The target is the uncharacterized protein YdjM from Bacillus subtilis.

Target sequence: MLKKVILAAFILVGSTLGAFSFSSDASAKHVNGNITWYNGVGKKGSSGKKLGHWDCATKIGFDVPRNGTKIRAYAKAKPKKVITVYKNDVGRMPNAVLDVSPKAFKALGYPLSKGKVAGHYSY

Starting antibody Fv, numbered sequentially along each chain: VH: EVQLVQSGAEVKKPGSSVKVSCKASGGSFSNSYFSWVRQAPGQGLEWMGVIIIYRGTINYAQKFQGRVTITADESTSTAYMELSSLRSEDTAVYYCARTNVSIYRTESWGQGTLVTVSS VL: NFMLTQPHSVSESPGKTVTISCTRSSGDNFKNLVQWYQQRPGSAPTTVIYEASKRPSGVPDRFSGSIDSSSNSASLTISGLKTEDEADYYCQSLDNSVDTDVFGGGTKLTVL

This is the structural model for those sequences.
Amino acid sequence: MLKKVILAAFILVGSTLGAFSFSSDASAKHVNGNITWYNGVGKKGSSGKKLGHWDCATKIGFDVPRNGTKIRAYAKAKPKKVITVYKNDVGRMPNAVLDVSPKAFKALGYPLSKGKVAGHYSY
Amino acid sequence: EVQLVQSGAEVKKPGSSVKVSCKASGGSFSNSYFSWVRQAPGQGLEWMGVIIIYRGTINYAQKFQGRVTITADESTSTAYMELSSLRSEDTAVYYCARTNVSIYRTESWGQGTLVTVSS
Amino acid sequence: NFMLTQPHSVSESPGKTVTISCTRSSGDNFKNLVQWYQQRPGSAPTTVIYEASKRPSGVPDRFSGSIDSSSNSASLTISGLKTEDEADYYCQSLDNSVDTDVFGGGTKLTVL
């Protein structure tokens, strides 16, 4: 679901903002693909941050949000169970687009034995 | 700065195995990919495989599938590559390389380990 | 899977500029997944370009990298050539679909 903010109504008189083309469209990027889990909590992620339960890894060279980016994610079969995770790691993940903690994966509504689920994330 | 120190040169007979070590010092061991790349005399660089330490994820080049085993020991900050069923064409310098996970940048290479396979 | 093709050799005089190409055989464009390595005889490779165009600390600014999407190629350009630039140069990329690193065949640069 994309949220767009139109700023045309706020153009002030004068030339100070003449080059402003605010795409105040907060164009969320949307990524579909498998979500998996890994035992990263307590280890340093690619950002140098010690990873917590709500940190995640994105697929290197595929979709590259900056470190610290807030990500909303859900499994496609359970779209009402939305989690918030923060990108502080990356991974070579041929079969996934997002990798989360065991706790975050359970919050998507599945036991760890599921391994991977078809999902969606945006940011 | 991360430094990678590899085990010494080896002379092996055909049909045997070799295991090369790569000890990392400095930096975060678990925050890296470790790749193995070889170079036969007068030839280019040939990728053999990669290990991502904290994920336990390993991938091998198809050419070496079934003959190569890549492992790591986090407690000693050491990566290993073992190549079995050696042939004379496996004579090469074997390199380990550490790649930064966040920016796909190879930050350091080991000094290389010459493996000579001769009868 | 894709291959990376480099010229086998290039030569140029000191003070001049050389460009080494790295052409991807198939698939999506490179994006920023390109590294370049310099290797002197008897030595391990060293990274001179990463993320297609960025230089590690200590690499002179006469080394530059670029991407040409129309030909699906990457280039390493060395300006103001010095005799110490004589080396083998390799490009490398990542095939994300099968999680493999792909190396070009290497280019021998001779500085006459």
């Amino acid at each position: 679901m994309l949220k767009k903010v139109i700023l045309a109504a706020f153009i002030l008189v004068g030339s100070t903002l003449g080059a402003f083309s605010f795409s105040s469209d907060a164009s969320a990027k949307h990524v579909n693909g498998n979500i998996t889990w890994y035992n990263g909590v307590g280890k340093k992620g690619s950002s140098g941050k010690k990873l917590g339960h709500w940190d995640c890894a994105t697929k290197i060279g595929f979709d590259v949000p900056r470190n610290g980016t807030k990500i909303r994610a859900y499994a496609k079969a359970k779209p009402k169970k939305v989690i918030t995770v923060y990108k502080n790691d990356v991974g070579r993940m041929p079969n996934a687009v997002l990798d989360v903690s065991p706790k975050a994966f359970k919050a998507l509504g599945y036991p760890l034995s599921k391994g991977k689920v078809a999902g969606h994330y945006s940011y | 700065e991360v430094q990678l120190v590899q085990s010494g040169a080896e002379v092996k007979k055909p049909g045997s195995s070799v295991k090369v070590s790569c000890k990392a010092s400095g930096g975060s061991f678990s925050n890296s990919y470790f790749s193995w790349v070889r170079q036969a005399p007068g030839q280019g660089l040939e990728w053999m495989g990669v290990i991502i330490i904290y994920r336990g994820t390993i991938n091998y080049a198809q050419k070496f599938q079934g003959r190569v085993t890549i492992t790591a020991d986090e407690s000693t900050s050491t990566a290993y590559m073992e190549l079995s069923s050696l042939r004379s064409e496996d004579t090469a310098v074997y390199y380990c390389a550490r790649t930064n996970v966040s920016i796909y940048r190879t930050e350091s290479w080991g000094q290389g380990t010459l493996v000579t396979v001769s009868s | 899977n894709f291959m990376l093709t480099q010229p086998h050799s290039v030569s140029e005089s000191p003070g001049k500029t050389v460009t080494i190409s790295c052409t991807r055989s198939s698939g999506d464009n490179f994006k920023n997944l390109v590294q370049w390595y310099q290797q002197r005889p008897g030595s391990a490779p060293t990274t001179v370009i990463y993320e297609a165009s960025k230089r590690p600390s200590g690499v002179p600014d006469r080394f530059s990298g670029s991407i040409d999407s129309s030909s699906n190629s990457a280039s390493l350009t060395i300006s103001g050539l010095k005799t110490e630039d004589e080396a083998d140069y390799y490009c490398q990329s990542l095939d994300n679909s099968v999680d493999t690193d792909v190396f070009g065949g290497g280019t021998k640069l001779t500085v006459l």

All structures and shifts in binding described here come from prediction, not measurement.

## Mutant 1

With light-chain K31S in CDR-L1 and T100W in CDR-L3, the antibody is expected to be a weaker binder than the starting design. Originally, K31 only grazes target G61 and F62, and T100 grazes target R92. The mutant cannot be placed reliably, and such marginal contacts do not explain the loss. Neither change is kept.

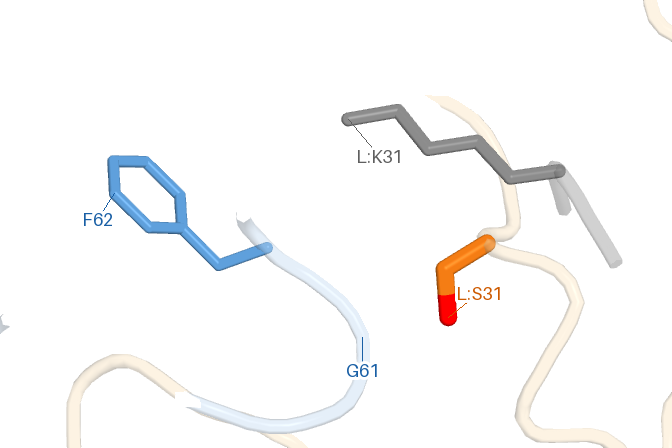
Light-chain K31S near target G61 and F62, with the old side chain gray, the new one orange and target residues blue. Each close-up shows one of several predicted models, with close polar atoms joined by dashes; the discussion ignores those that don't recur across predictions.

## Mutant 2

Heavy-chain Y33E (CDR-H1) and T99G (CDR-H3) leave expected binding about the same and are not adopted. Y33 packs against target R92 and hydrogen-bonds to its backbone; glutamate keeps the packing and forms a salt bridge instead, plausibly an even trade. Neither residue at heavy-chain 99 makes steady contact.

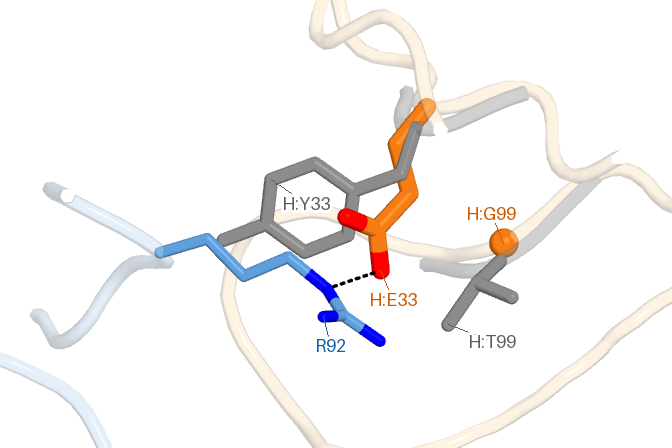
Heavy-chain Y33E and T99G with target R92, the old binder overlaid on the new pose.

## Mutant 3

Heavy-chain N31D, in CDR-H1, is expected to give a weaker binder and is dropped. The asparagine only brushes target G45 and S46. Aspartate has a similar shape, so its charge may be responsible, but the modelled pose is too uncertain to confirm this.

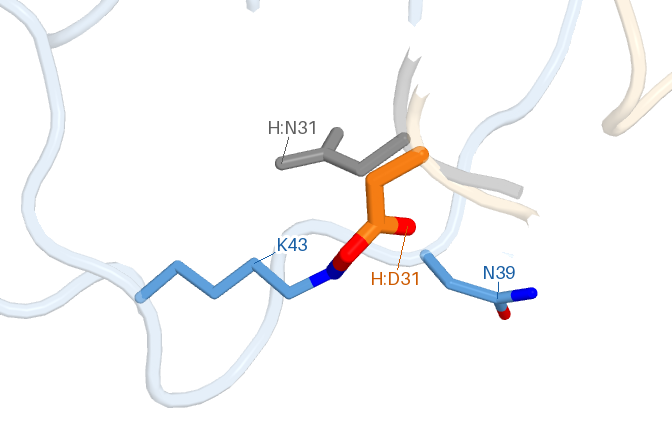
Heavy-chain N31D with target N39 and K43, the old binder overlaid on the new pose.

## Mutant 4

A much weaker binder is expected from heavy-chain Y33R with light-chain L33G (CDR-L1), and both are discarded. No dependable pose emerges. Arginine could repel target R92, against which the tyrosine rests, while glycine removes the side chain lying on target G61. Either could contribute.

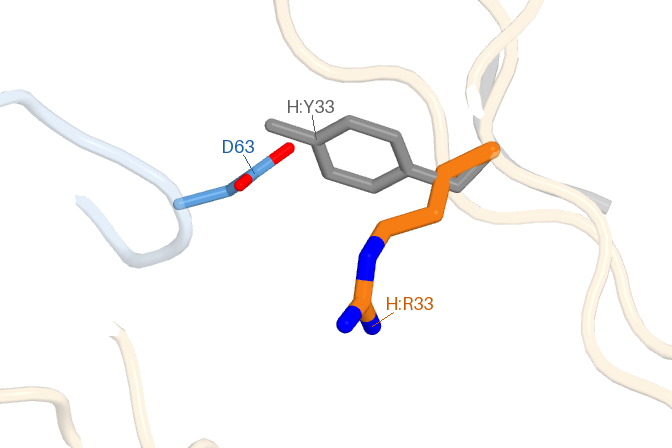
Heavy-chain Y33R with target D63, the old binder overlaid on the new pose.

## Mutant 5

Combining heavy-chain Y104M (CDR-H3) with light-chain L33N is expected to weaken binding, so the starting design stands. Y104 and L33 cover the adjacent target residues I60 and G61. A flexible methionine and a polar asparagine may fit this loop less well, though their contacts are unresolved.

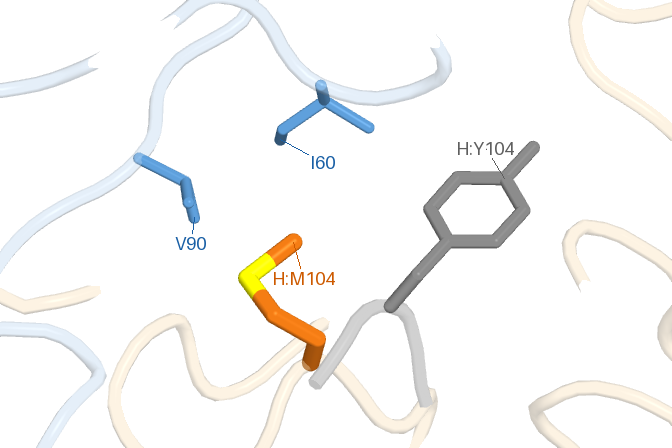
Heavy-chain Y104M with target I60 and V90, the old binder overlaid on the new pose.

## Mutant 6

Heavy-chain Y33H with light-chain N96Q (CDR-L3) is expected to be a comparable binder and is not carried forward. Histidine stays against target R92 but loses the hydrogen bond to its backbone. Glutamine preserves asparagine's packing on target K59 and its bond to the I60 backbone, while its own backbone bonds to K59. Both largely fill the old roles.

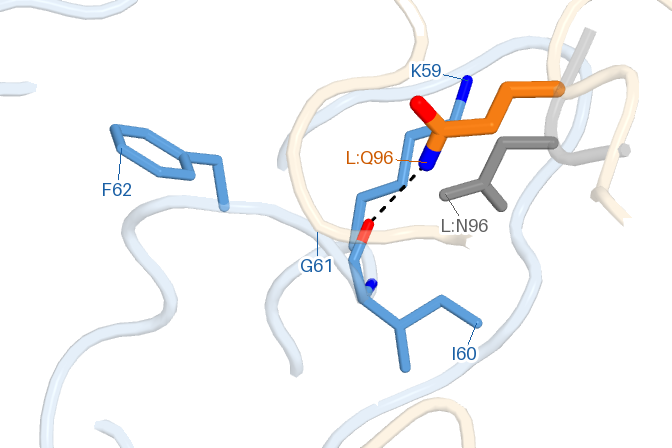
Light-chain N96Q beside target K59, I60, G61 and F62.

## Mutant 7

Heavy-chain Y33F and Y54V (CDR-H2) together make an expected weaker binder, and neither is retained. Y33 and Y54 hydrogen-bond to the target backbone at R92 and V90 respectively, and Y54 also leans on target Y38. Neither new side chain can form such bonds, a possible cause, although the mutant's placement is unclear.

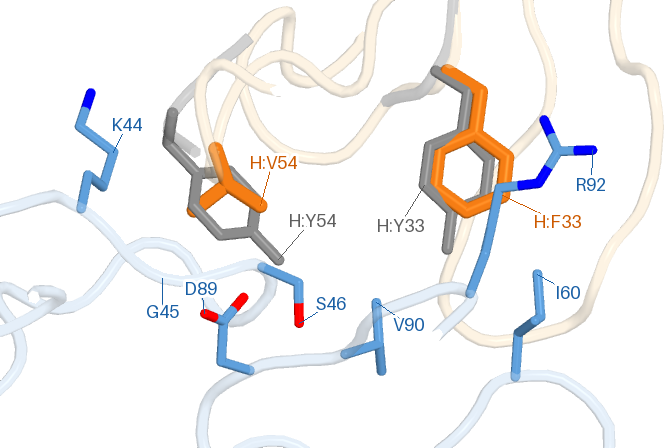
Heavy-chain Y54V and Y33F with target residues including D89, V90 and R92, the old binder overlaid on the new pose.

## Mutant 8

With heavy-chain R55F (CDR-H2) and S102H (CDR-H3), the antibody is expected to be a stronger binder and becomes the best design so far. R55 touches target Y38 and M93, bonds to the V90 backbone and forms a salt bridge with target D99. Phenylalanine trades those polar links for broader packing that extends to target A57, G91 and R92. Histidine keeps serine's contact with target S46 and bonds to the V90 backbone.

The pose shifts, pairing the backbones of heavy-chain V101 and target R92. Wider packing and new hydrogen bonds may both help.

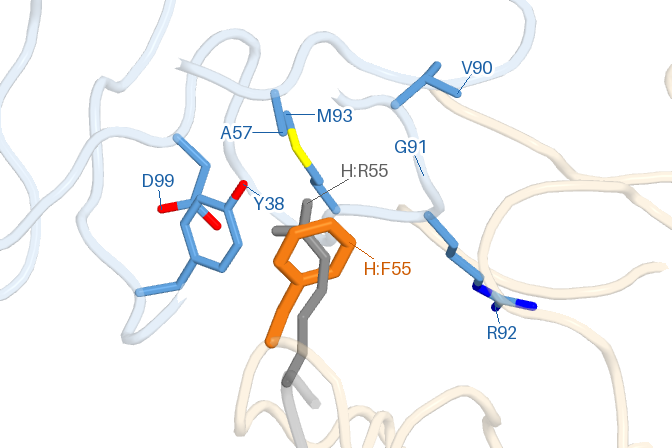
Heavy-chain R55F among target Y38, A57, V90, G91, R92, M93 and D99.

## Mutant 9

Adding heavy-chain V50W (CDR-H2) and light-chain L33Q is expected to yield a stronger binder than mutant 8, and both are kept. V50 scarcely reaches target R92, whereas the larger tryptophan rests on P94. L33 by now contacts target I60 and G61; glutamine retains G61.

The pose moves again. Heavy-chain H102 now packs against target Y38 and bonds to target D99, and heavy-chain I103 pairs backbones with target V90, while heavy-chain Y54 and F55 lose packing. The benefit may lie in this reseating of CDR-H3.

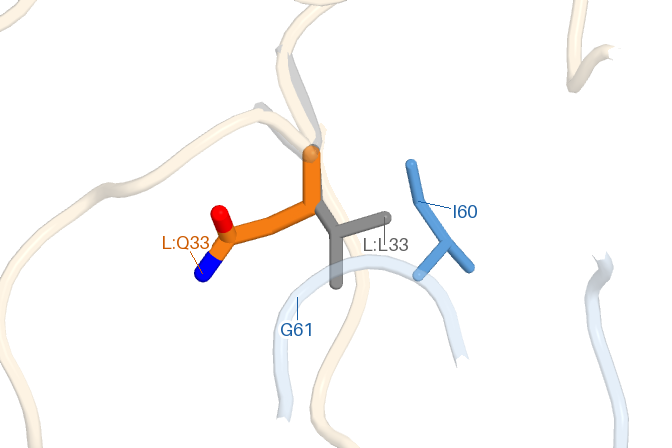
Light-chain L33Q with target I60 and G61, the old binder overlaid on the new pose.

## Mutant 10

Light-chain N96Y is expected to be a far weaker binder than mutant 9 and is dropped. Asparagine lies against target K59 and bonds to the I60 backbone. Tyrosine's position is uncertain, but glutamine kept those contacts in mutant 6, suggesting that the site suits an amide better than a bulky ring.

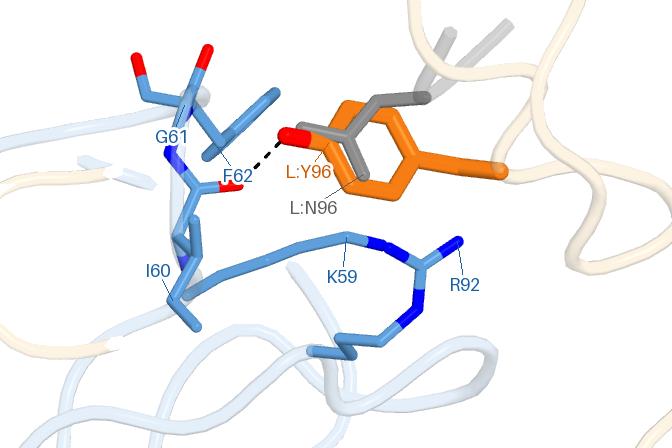
Light-chain N96Y with target K59, I60, G61, F62 and R92.

## Mutant 11

Heavy-chain H102M sharply weakens expected binding, so histidine stays. Its ring packs against target Y38 while hydrogen-bonding to target D99. Methionine offers neither a ring nor a side-chain donor, which may be why no reliable complex is predicted.

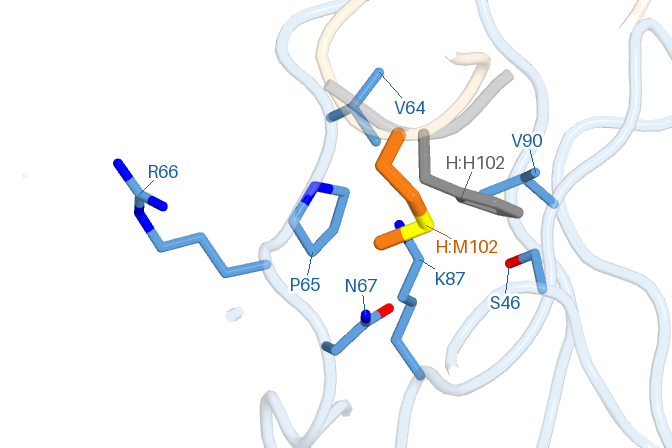
Heavy-chain H102M with target residues including S46, V64 and V90, the old binder overlaid on the new pose.

## Mutant 12

Heavy-chain I103T (CDR-H3) plus light-chain K31G is expected to be a much weaker binder and is set aside. In the best design so far, I103 pairs backbones with target V90, and K31 touches target V64 and bonds to the F62 backbone. Glycine removes that side chain, and threonine might unsettle CDR-H3, but no trustworthy pose shows what happens.

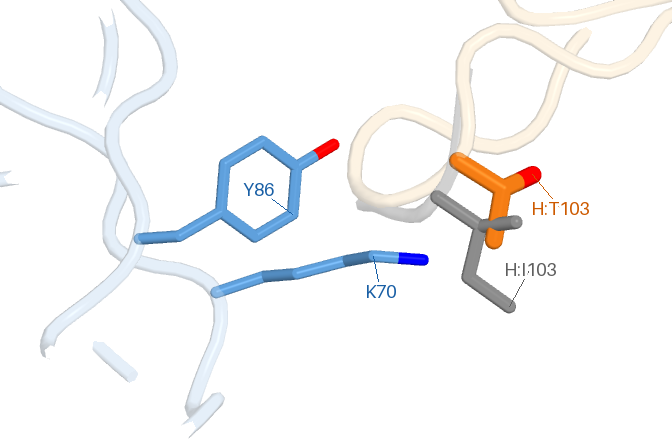
Heavy-chain I103T with target K70 and Y86, the old binder overlaid on the new pose.

## Mutant 13

Expected binding is essentially unchanged by heavy-chain Y33E and F55Y, and mutant 9 stands. Glutamate again swaps a hydrogen bond for a salt bridge with target R92. Y55 bonds to target D99, where F55 had no stable contact. Losses elsewhere, including the backbone pairing of heavy-chain I103 with target V90, may offset these gains.

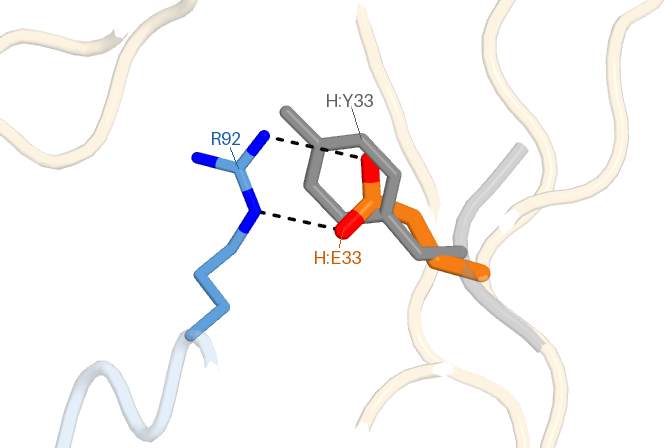
Heavy-chain Y33E beside target R92.

## Mutant 14

Heavy-chain H102S and light-chain Q33L, both returns to starting residues, are expected to produce a far weaker binder and are rejected. Serine is probably too short to span target Y38 and D99 as histidine does. However, the pose is unresolved, and replacing glutamine at target G61 may also matter.

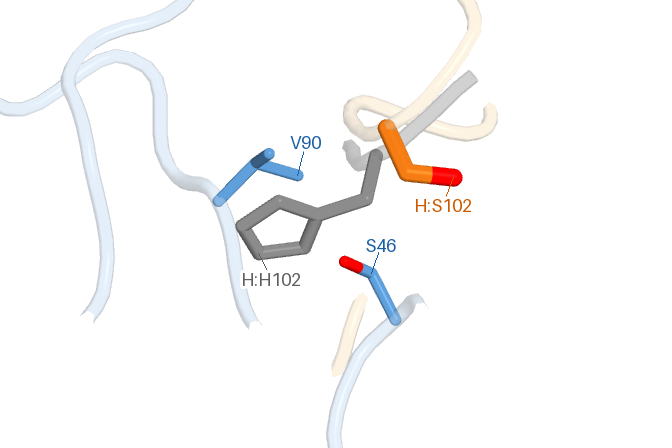
Heavy-chain H102S with target S46 and V90, the old binder overlaid on the new pose.

## Mutant 15

Heavy-chain I52W, in CDR-H2, is expected to bind about as well as mutant 9 and is not adopted. Tryptophan extends isoleucine's contact with target P94 to M93, but light-chain K31 loses its bond to the target F62 backbone. The added bulk brings no evident net benefit.

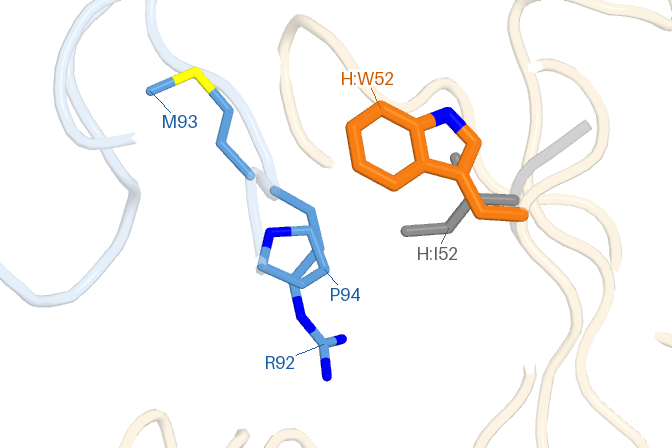
Heavy-chain I52W beside target R92, M93 and P94.

## Mutant 16

Light-chain L94D, in CDR-L3, is expected to be a much weaker binder and is discarded. Leucine packs against target R92, which already pairs with light-chain D101. Another carboxylate may crowd like charges while sacrificing nonpolar contact, though the mutant cannot be positioned with confidence.

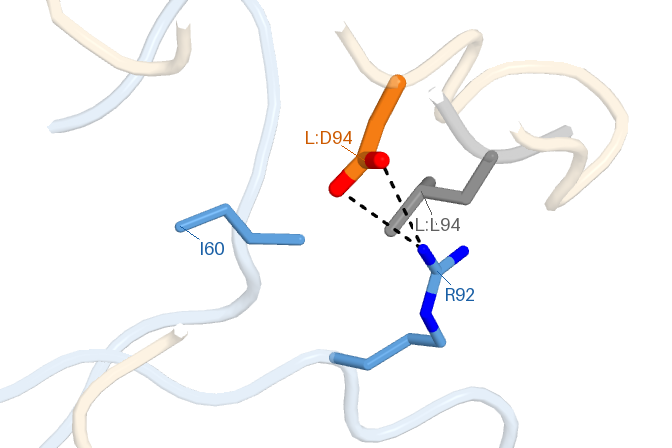
Light-chain L94D with target I60 and R92.

## Mutant 17

Heavy-chain Y54R is expected to be a stronger binder and replaces mutant 9 as the best design so far. The tyrosine at this stage only skims target W37. Arginine bonds to the W37 backbone and forms a salt bridge with target D99, while heavy-chain F55 settles against target P94. A long, positive side chain appears to suit this acidic site.

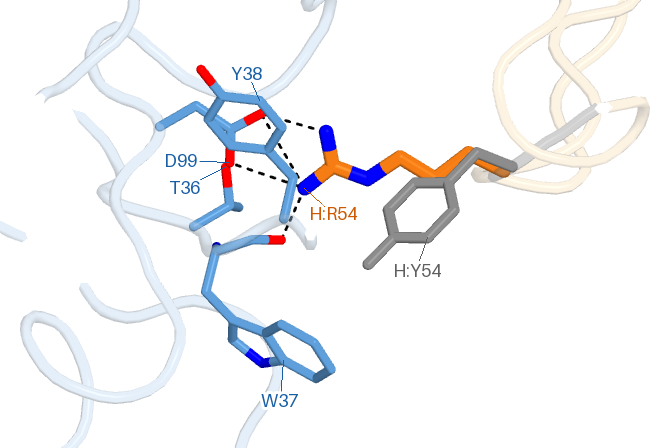
Heavy-chain Y54R with target T36, W37, Y38 and D99.

## Mutant 18

Heavy-chain H102R with light-chain K54N (CDR-L2) is expected to be a far weaker binder than mutant 17, and neither is kept. Arginine retains contact with target Y38 and gains a salt bridge to target D99, but asparagine loses lysine's bond to the target S46 backbone. Heavy-chain I103 also loses its pairing with target V90, and heavy-chain Y104 leaves target R92. These losses may outweigh the salt bridge.

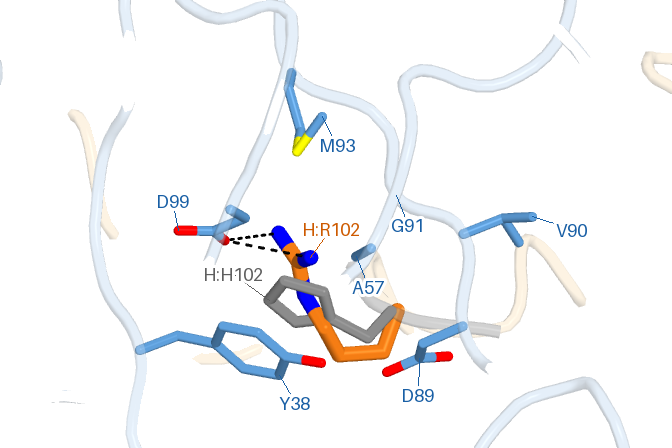
Heavy-chain H102R among target residues including Y38, V90 and D99.

## Final design

The best design overall is mutant 17, carrying heavy-chain V50W, Y54R, R55F and S102H and light-chain L33Q. Its interface is confidently modelled, and it is expected to be a much stronger binder than the starting design.

Final sequence: VH: EVQLVQSGAEVKKPGSSVKVSCKASGGSFSNSYFSWVRQAPGQGLEWMGWIIIRFGTINYAQKFQGRVTITADESTSTAYMELSSLRSEDTAVYYCARTNVHIYRTESWGQGTLVTVSS VL: NFMLTQPHSVSESPGKTVTISCTRSSGDNFKNQVQWYQQRPGSAPTTVIYEASKRPSGVPDRFSGSIDSSSNSASLTISGLKTEDEADYYCQSLDNSVDTDVFGGGTKLTVL

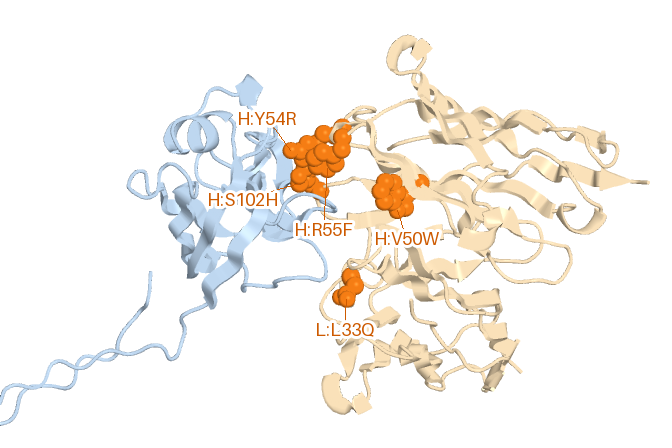
The final complex, with the target pale blue, the binder pale orange and side chains that differ from the start as orange spheres.

## What the predictions favor

Around target W37, Y38 and D99, the predictions favor hydrogen-bond donors: arginine at heavy-chain 54 and histidine at 102. Alongside them, the backbones of heavy-chain V101 and I103 pair with target R92 and V90.

Target R92 is best met by packing from heavy-chain Y33 and Y104 and light-chain L94, plus a salt bridge from light-chain D101. Target P94 takes nonpolar contact from heavy-chain I52 and F55, while the target's K59–G61 stretch suits the amides of light-chain N32, Q33 and N96.

Single changes argue against methionine at heavy-chain 102, tyrosine at light-chain 96, and aspartate at light-chain 94 or heavy-chain 31. Paired changes suggest, less firmly, that heavy-chain 33 tolerates glutamate or histidine but not arginine. An added salt bridge or larger ring does not guarantee stronger predicted binding, particularly when backbone hydrogen bonds are lost elsewhere.